# Nanobody substitutions against 3-hydroxyacyl-ACP dehydratase

Target, 3-hydroxyacyl-ACP dehydratase from Bacteroidota: MLHDNLYKIDAFTNVDGKIEASLTIDAAHKIFEGHFPGQPVLPGVCMMQIFKELLEKANGQKLFMYQADSSKFLSMVDPHQTRRLNFVIDYTSTEGYIKANGILKSEDVTFLKLSNCSFKVEIN

Starting nanobody, numbered sequentially along the chain: EVQLVESGGGLVQPGRSLTLSCAASGFTSSVGLMGWYRQAPGKQRELVAAIEGEATRYADSVKGRFTISRDNAKNSIYLQMNSLRPEDTALYYCAAFSFSKLKLYWGQGTQVTVSS

The predicted pose of the binder on its target:
Amino acid sequence: MLHDNLYKIDAFTNVDGKIEASLTIDAAHKIFEGHFPGQPVLPGVCMMQIFKELLEKANGQKLFMYQADSSKFLSMVDPHQTRRLNFVIDYTSTEGYIKANGILKSEDVTFLKLSNCSFKVEIN
Amino acid sequence: EVQLVESGGGLVQPGRSLTLSCAASGFTSSVGLMGWYRQAPGKQRELVAAIEGEATRYADSVKGRFTISRDNAKNSIYLQMNSLRPEDTALYYCAAFSFSKLKLYWGQGTQVTVSS
């Protein structure tokens, strides 16, 4: 779980299957020492984990991603230059399943676009 | 076992081009973030270029001359080095980030020497 470790949620709304979250990245986190020394980058797998955690918060349940039609990593996040991020997520929930799209961005820069990501609700 | 194998280094004249390759194998999870570092004699290892999906980053000293690219089918990355200069002389390393281990993995390096 990266929430309250790598990032903080500054604002969170979940209305009619649309999540809007404002996030602050901990630029001093030790994960940035390991990649890349002198040139910190937020790895794409961390962005995917944040996406999953926001959907879990919206649904109150743990989720397992089993499919993604498209994940496009468009720009790199330098946590010293871009510490505040916005995640906009559209999702639909059908008994035990969630399908979602997401965009991670700052003001004018889009870092990640996710299309048709499918999740199963983890039972128990 | 994780392996990163670089190739394509050599001796070239200033102004010429080289292409470096790095093949990745043995990772237990998908590797998204990869890059090239270089180390010249007596200097610290520095980032040259990084790639993750379509996102790229370059050191200022190589912008406009070097291009990083990726072939997902071959699980490989490449560094196209154009307009080479003597200051590009270095041992070039491939690096890959492992989320499960939270660390970089390194190849053995391939030597690039730019000399008249």

All structures and changes in binding here are computed, not measured.

## 1. L104Y

Following L104Y in CDR3, the binder is predicted to bind more strongly than the starting reference. L104 lies against target G34, H35 and F36. The tyrosine keeps H35, trades the other two for target I31, and hydrogen-bonds to the backbone of target V41. A ring that both packs and offers a hydroxyl probably suits this loop's accessible backbone. The variant becomes the reference.

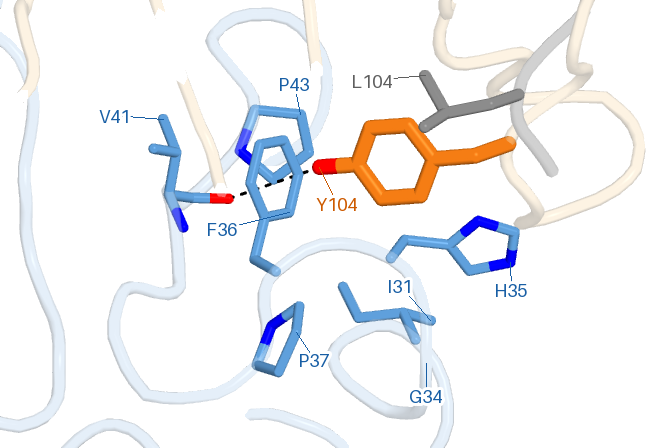
L104Y near target I31, H35 and V41, with the old side chain gray, the new one orange and target residues blue. The close-ups each come from a single predicted structure, whose polar contacts are dashed; a bond that most other predictions lack is treated as absent in the text.

## 2. G53Y and R57S

In predicted binding, the CDR2 variant G53Y/R57S is severely impaired. In the reference, G53 grazes target F73, while R57 forms a salt bridge with target D78 and a hydrogen bond to the target P40 backbone. The variant cannot be placed reliably, so its contacts are unknown. Serine lacks arginine's reach and charge, and tyrosine may crowd the loop. Neither is kept.

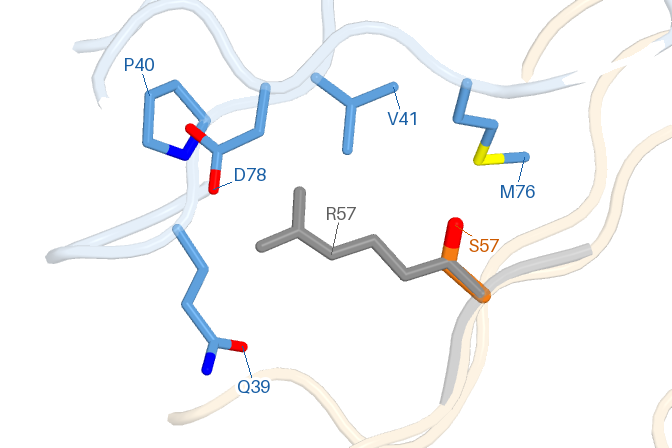
R57S, overlaid on the reference pose, near target P40 and D78.

## 3. L33I, R57K and F97W

The computed effect of L33I, R57K and F97W on binding, judged against the reference, is a large reduction. Binder residue 33, in CDR1, moves from target V41 and P43 to H35 and F36. K57 meets target Q39, V41 and M76 but loses arginine's polar contacts. In CDR3, residue 97 leaves target P43, V45 and C46 for I31 and H35, and binder Y104 loses its hydrogen bond. The lost polar contacts may matter, but no single substitution can be blamed. The reference stands.

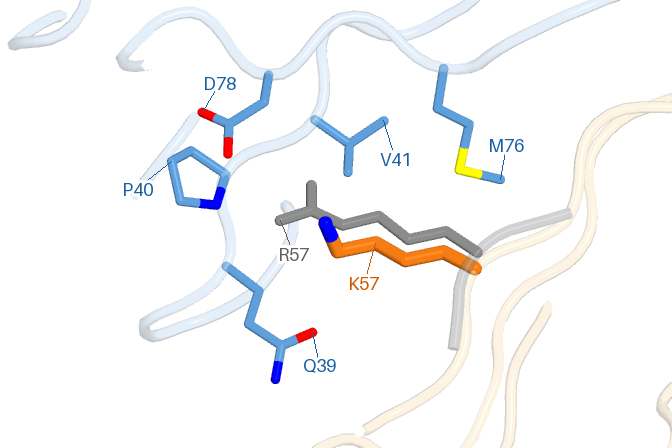
R57K among target Q39, V41, M76 and D78.

## 4. L33I, E52D and R57L

Predicted affinity for the L33I/E52D/R57L variant goes down sharply, and no dependable complex emerges. In the reference, E52 in CDR2 hydrogen-bonds to the target G44 backbone and rests on target F73. Aspartate shortens that reach, while leucine at binder position 57 cannot pair with target D78. Either could contribute, as could the new branching at position 33. All three are dropped.

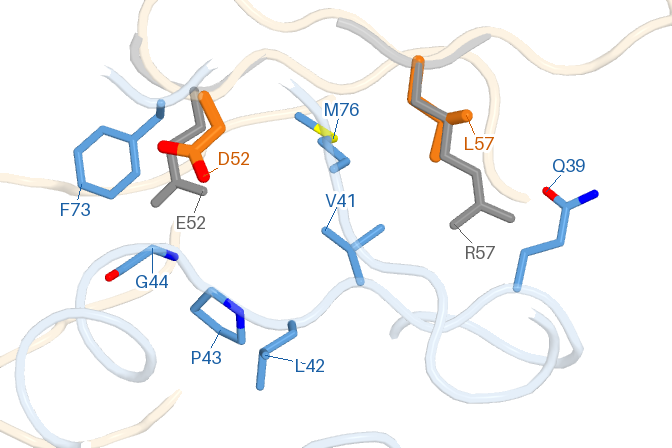
E52D and R57L, overlaid on the reference pose, near target V41, G44 and F73.

## 5. L33I, R57K and F99N

Introduce L33I, R57K and F99N, and the result is an improvement in modelled binding. I33 retains leucine's contacts with target V41 and P43. K57 preserves the salt bridge to target D78, though not the backbone hydrogen bond. In CDR3, N99 touches only target V45, where phenylalanine also reaches C46 and Q49. This leaner interface does not explain the gain. Trial 3 shares the first two substitutions, so the difference between those variants lies at positions 97 and 99. All three substitutions enter the reference.

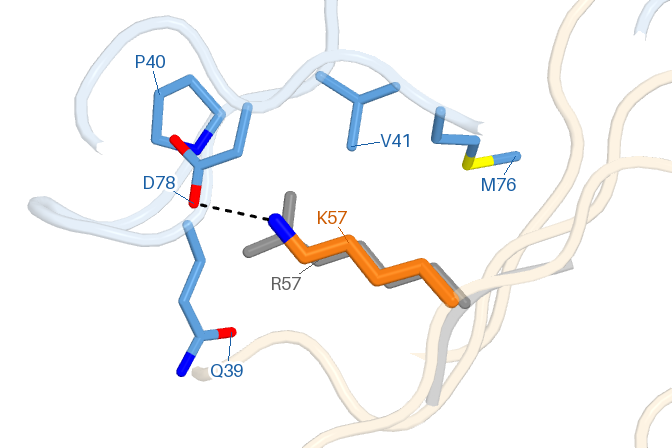
R57K beside target P40 and D78.

## 6. V31I and F97W

Following V31I and F97W, the binder is expected to bind far more weakly. Binder residue 31, in CDR1, makes no lasting target contact in either form. W97 keeps target P43 and adds I31 and H35, but binder I33 loses target P43 and binder Y104 loses target H35. The larger ring may displace its neighbours, or V31I may act indirectly through loop shape. The reference is unchanged.

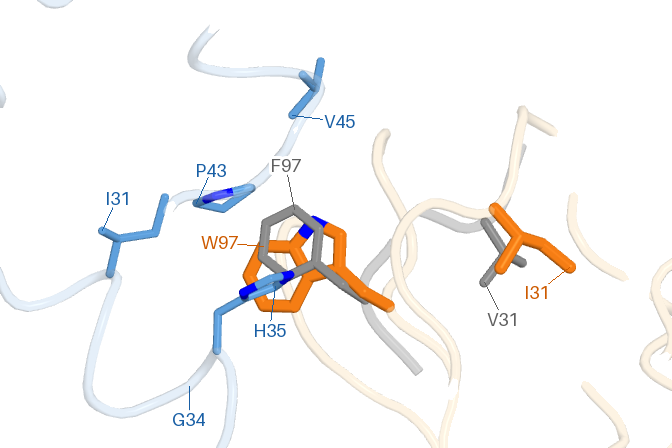
F97W and V31I, with target I31, H35 and P43.

## 7. K57T and Y104F

Modelled binding of the K57T/Y104F variant is greatly impaired. T57 touches target M76 but gives up the salt bridge to D78. F104 sits against target H35 and F36, without the hydrogen bond that tyrosine makes to H35 in the current reference. Each substitution removes a polar interaction, and the added packing apparently fails to compensate. Both are discarded.

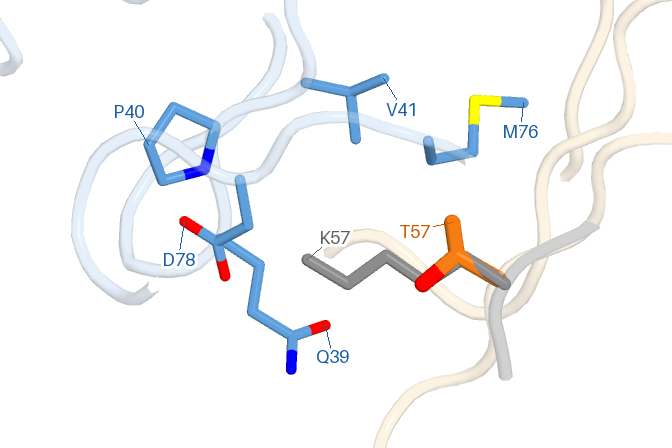
K57T near target M76 and D78.

## 8. E52Y, A55Q and N99K

Against the reference, the predicted effect of E52Y, A55Q and N99K is a large reduction in binding. Before the change, E52 bonds to the target G44 backbone, A55 pairs backbones with target F73, and N99 touches target V45. The variant has no trustworthy placement. Larger side chains at all three sites may be hard to accommodate, and none is retained.

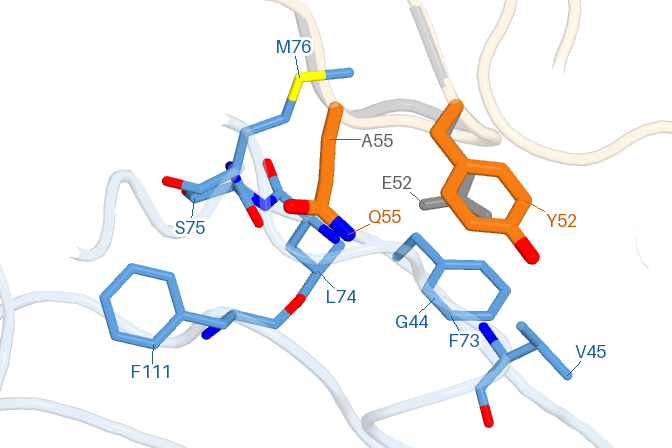
E52Y and A55Q, overlaid on the reference pose, near target G44, F73, L74 and S75.

## 9. N99K

Predicted affinity for N99K alone goes down steeply. Lysine touches target V45 just as asparagine does, and binder I33 gains target M76, so the contacts offer no explanation. Since phenylalanine and asparagine are both neutral, one possibility is that a positive charge is costly beside this nonpolar valine. The reference keeps N99.

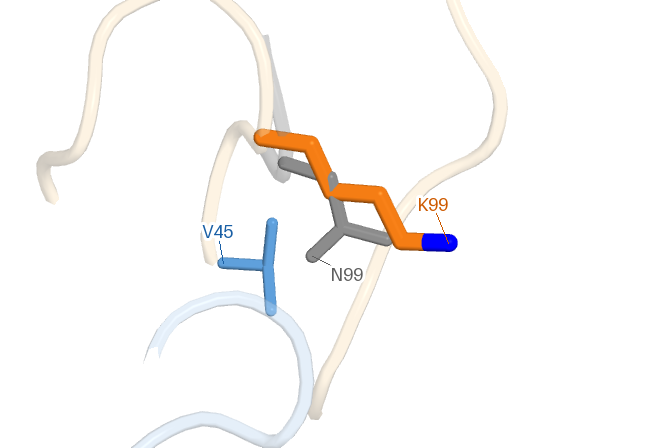
N99K beside target V45.

## 10. E52D and T56I

Introducing E52D and T56I brings a decline in computed binding. D52 keeps both the hydrogen bond to the target G44 backbone and the contact with F73. Binder residue 56, also in CDR2, only skims target M76 before and after. The cause is not evident from these contacts, and the reference stands.

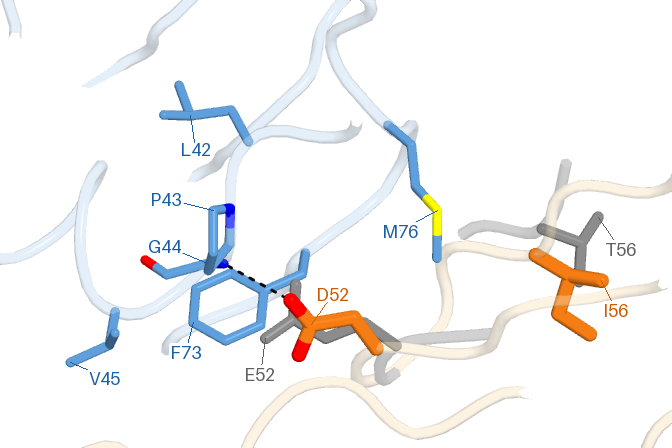
E52D and T56I near target G44, F73 and M76.

## 11. I51V, G53R and L102H

Following I51V, G53R and L102H, the binder is predicted to bind more weakly. Binder residues 51 in CDR2 and 102 in CDR3 stay marginal to the interface. R53 gains hydrogen bonds to target S71 and leans on F73, while binder Y37 and Y104 also gain hydrogen bonds. However, binder E54 loses its backbone pairing with target F73, and K57 loses its salt bridge. The new bonds seem not to repay those losses, and the variant is set aside.

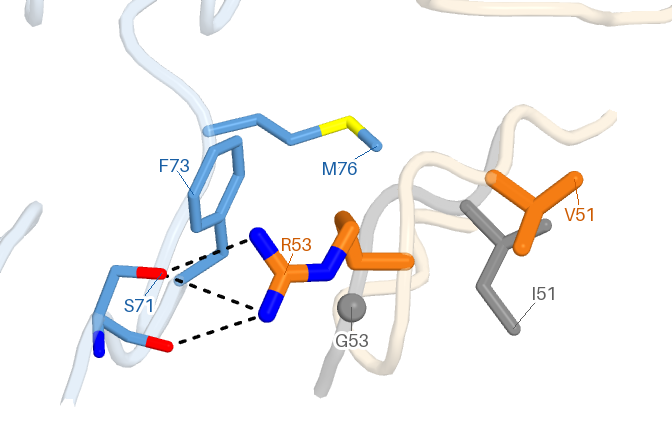
G53R and I51V with target S71, F73 and M76.

## 12. T56F

In modelled binding, the T56F variant is impaired. Phenylalanine, like threonine, hardly reaches target M76, so the contacts leave the result unexplained. As with isoleucine in trial 10, a hydrophobic side chain here may sacrifice threonine's polarity without finding a surface to cover. T56 stays.

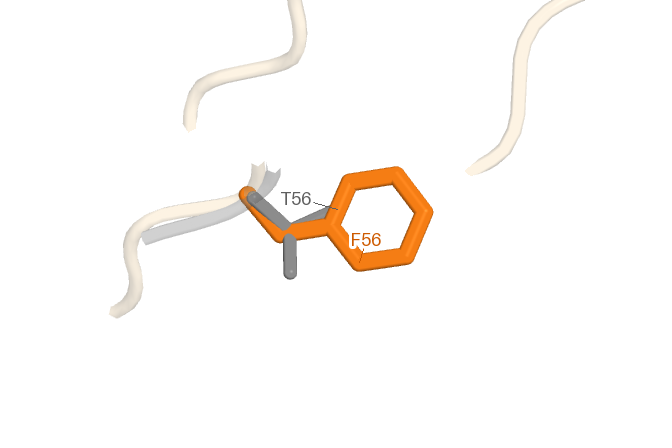
T56F, with no target residue close enough to draw.

## 13. A55L

The predicted effect of A55L, relative to the reference, is a large reduction in binding. Alanine fits against target L74 and S75 while its backbone bonds to F73. Leucine touches the whole stretch from target F73 to M76, but binder residues 54 and 55 both lose their backbone bonds to F73. Its bulk probably holds CDR2 too far from the target strand to pair with it. A55 is retained.

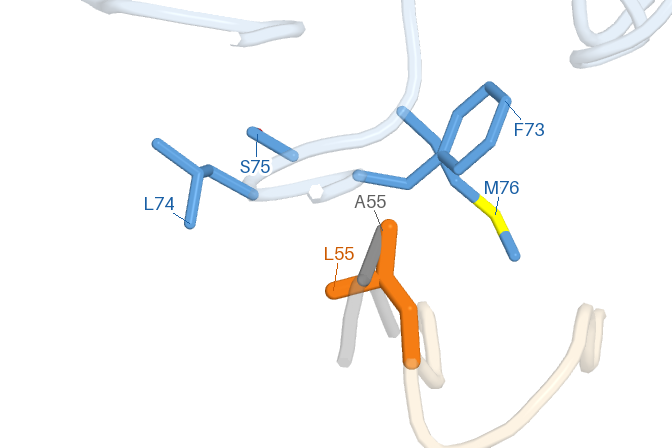
A55L against target F73, L74, S75 and M76.

## 14. I51V

Predicted affinity for the I51V variant stays about the same. Either side chain only brushes target M76, so trimming one carbon changes little. This suggests that the decline in trial 11 owes more to G53R or L102H. The reference keeps I51.

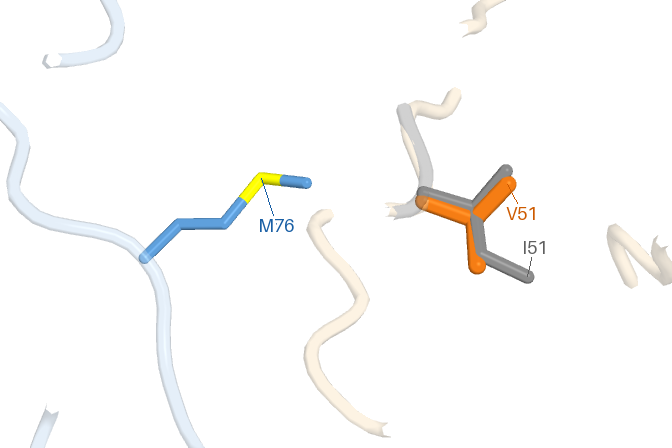
I51V near target M76.

## 15. S29G and F97W

Introduce S29G and F97W, and predicted binding improves. Binder residue 29, in CDR1, has no persistent target contact either way. The pose shifts, with residue 97 leaving target P43 for G34, H35 and F36. Binder I33 gains target H35 and M76, and framework Y37 bonds to the target P37 backbone, although K57 loses its salt bridge.

The broad indole plausibly suits this aromatic loop. Its poorer showing in trials 3 and 6, alongside other substitutions, suggests that context matters, perhaps including flexibility from G29. Both substitutions enter the reference.

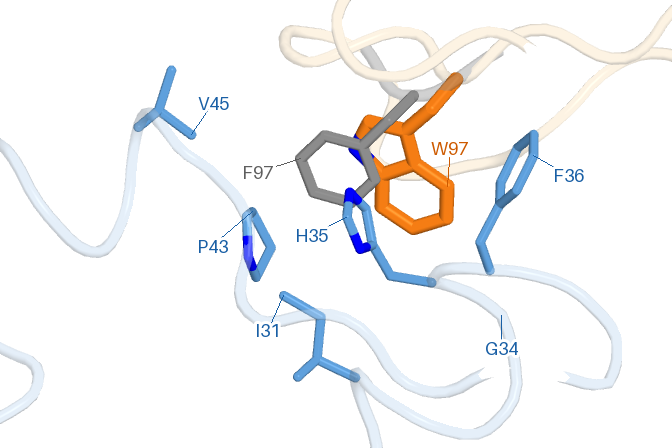
F97W beside target G34, H35, F36 and P43.

## 16. E52V and G53I

Following E52V and G53I, the binder is expected to bind much more weakly, and its position on the target is unresolved. Valine's side chain cannot replace glutamate's hydrogen bond to the target G44 backbone. Isoleucine may also crowd target F73 or restrict a turn that glycine permits. Neither is carried forward.

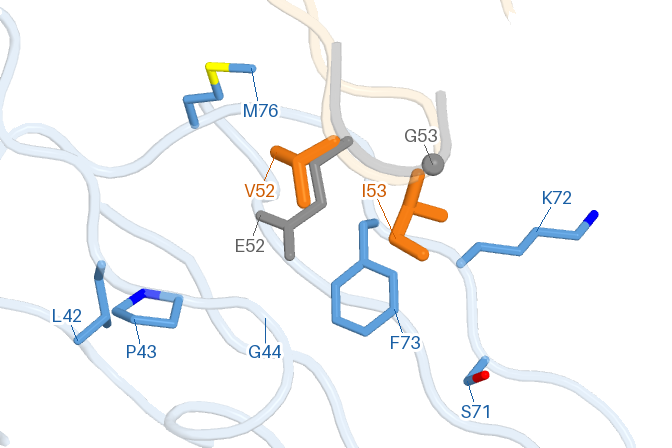
E52V and G53I, overlaid on the reference pose, near target G44 and F73.

## 17. W97F

Computed binding of the W97F variant is impaired. The pose shifts again as phenylalanine exchanges target G34, H35 and F36 for I31 and P43. Binder K57 recovers its salt bridge, but I33 loses target H35, F36 and M76. Because binder G29 remains, this reversal isolates a benefit from tryptophan in this background. W97 stays.

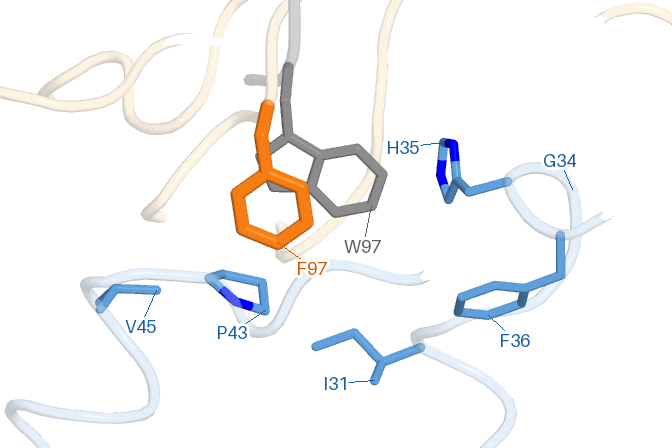
W97F among target I31, H35, F36 and P43.

## 18. E52R and A55I

Judged against the reference, the modelled effect of E52R and A55I is a large reduction in binding, with no credible bound arrangement. Arginine reverses the charge of the residue that bonds to the target G44 backbone. Isoleucine adds bulk where alanine fits beside target L74 and S75, possibly disturbing backbone pairing as leucine does. The reference stands.

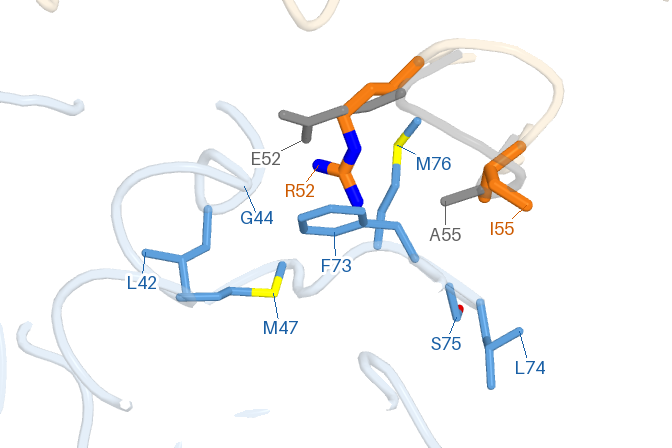
E52R and A55I, overlaid on the reference pose, near target G44, F73, L74 and S75.

## Final design and target preferences

The best design carries S29G, L33I, R57K, F97W, F99N and L104Y, and its predicted binding is far stronger than that of the starting nanobody.

Final sequence: EVQLVESGGGLVQPGRSLTLSCAASGFTGSVGIMGWYRQAPGKQRELVAAIEGEATKYADSVKGRFTISRDNAKNSIYLQMNSLRPEDTALYYCAAWSNSKLKYYWGQGTQVTVSS

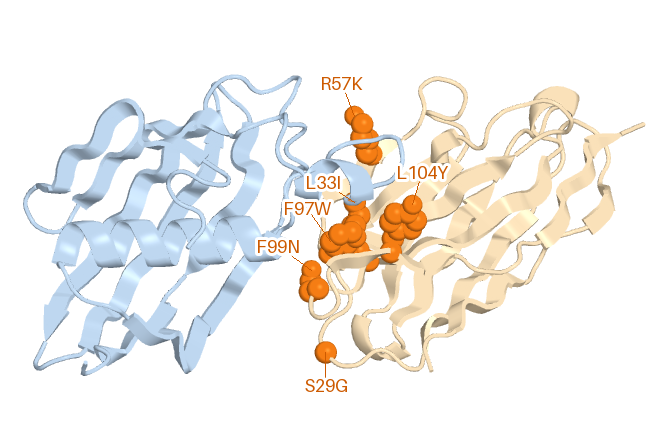
The final complex, with the target pale blue, the binder pale orange and substituted side chains as orange spheres.

The predictions favor aromatic and aliphatic cover for the target surface from G34 to V41. Binder W97, Y104 and I33 supply it, together with framework Y37, L47 and W106. Tyrosine is preferred to leucine at position 104, while tryptophan's advantage at 97 is shown only in the final background.

Along the target strand at F73, they favor a compact CDR2, with glycine at 53 and alanine at 55, so that binder residues 54 and 55 can pair with the target backbone. Glutamate at 52 bonds to target G44, and every variant replacing it fares worse, though none changes it alone. Lysine or arginine at 57 appears in every reference, but the salt bridge to target D78 is dispensable in the final pose.

The predictions disfavor bulk at binder position 55, hydrophobic replacements for T56, and lysine in place of neutral N99. Above all, they argue against adding side-chain contacts at the expense of CDR2's backbone hydrogen bonds.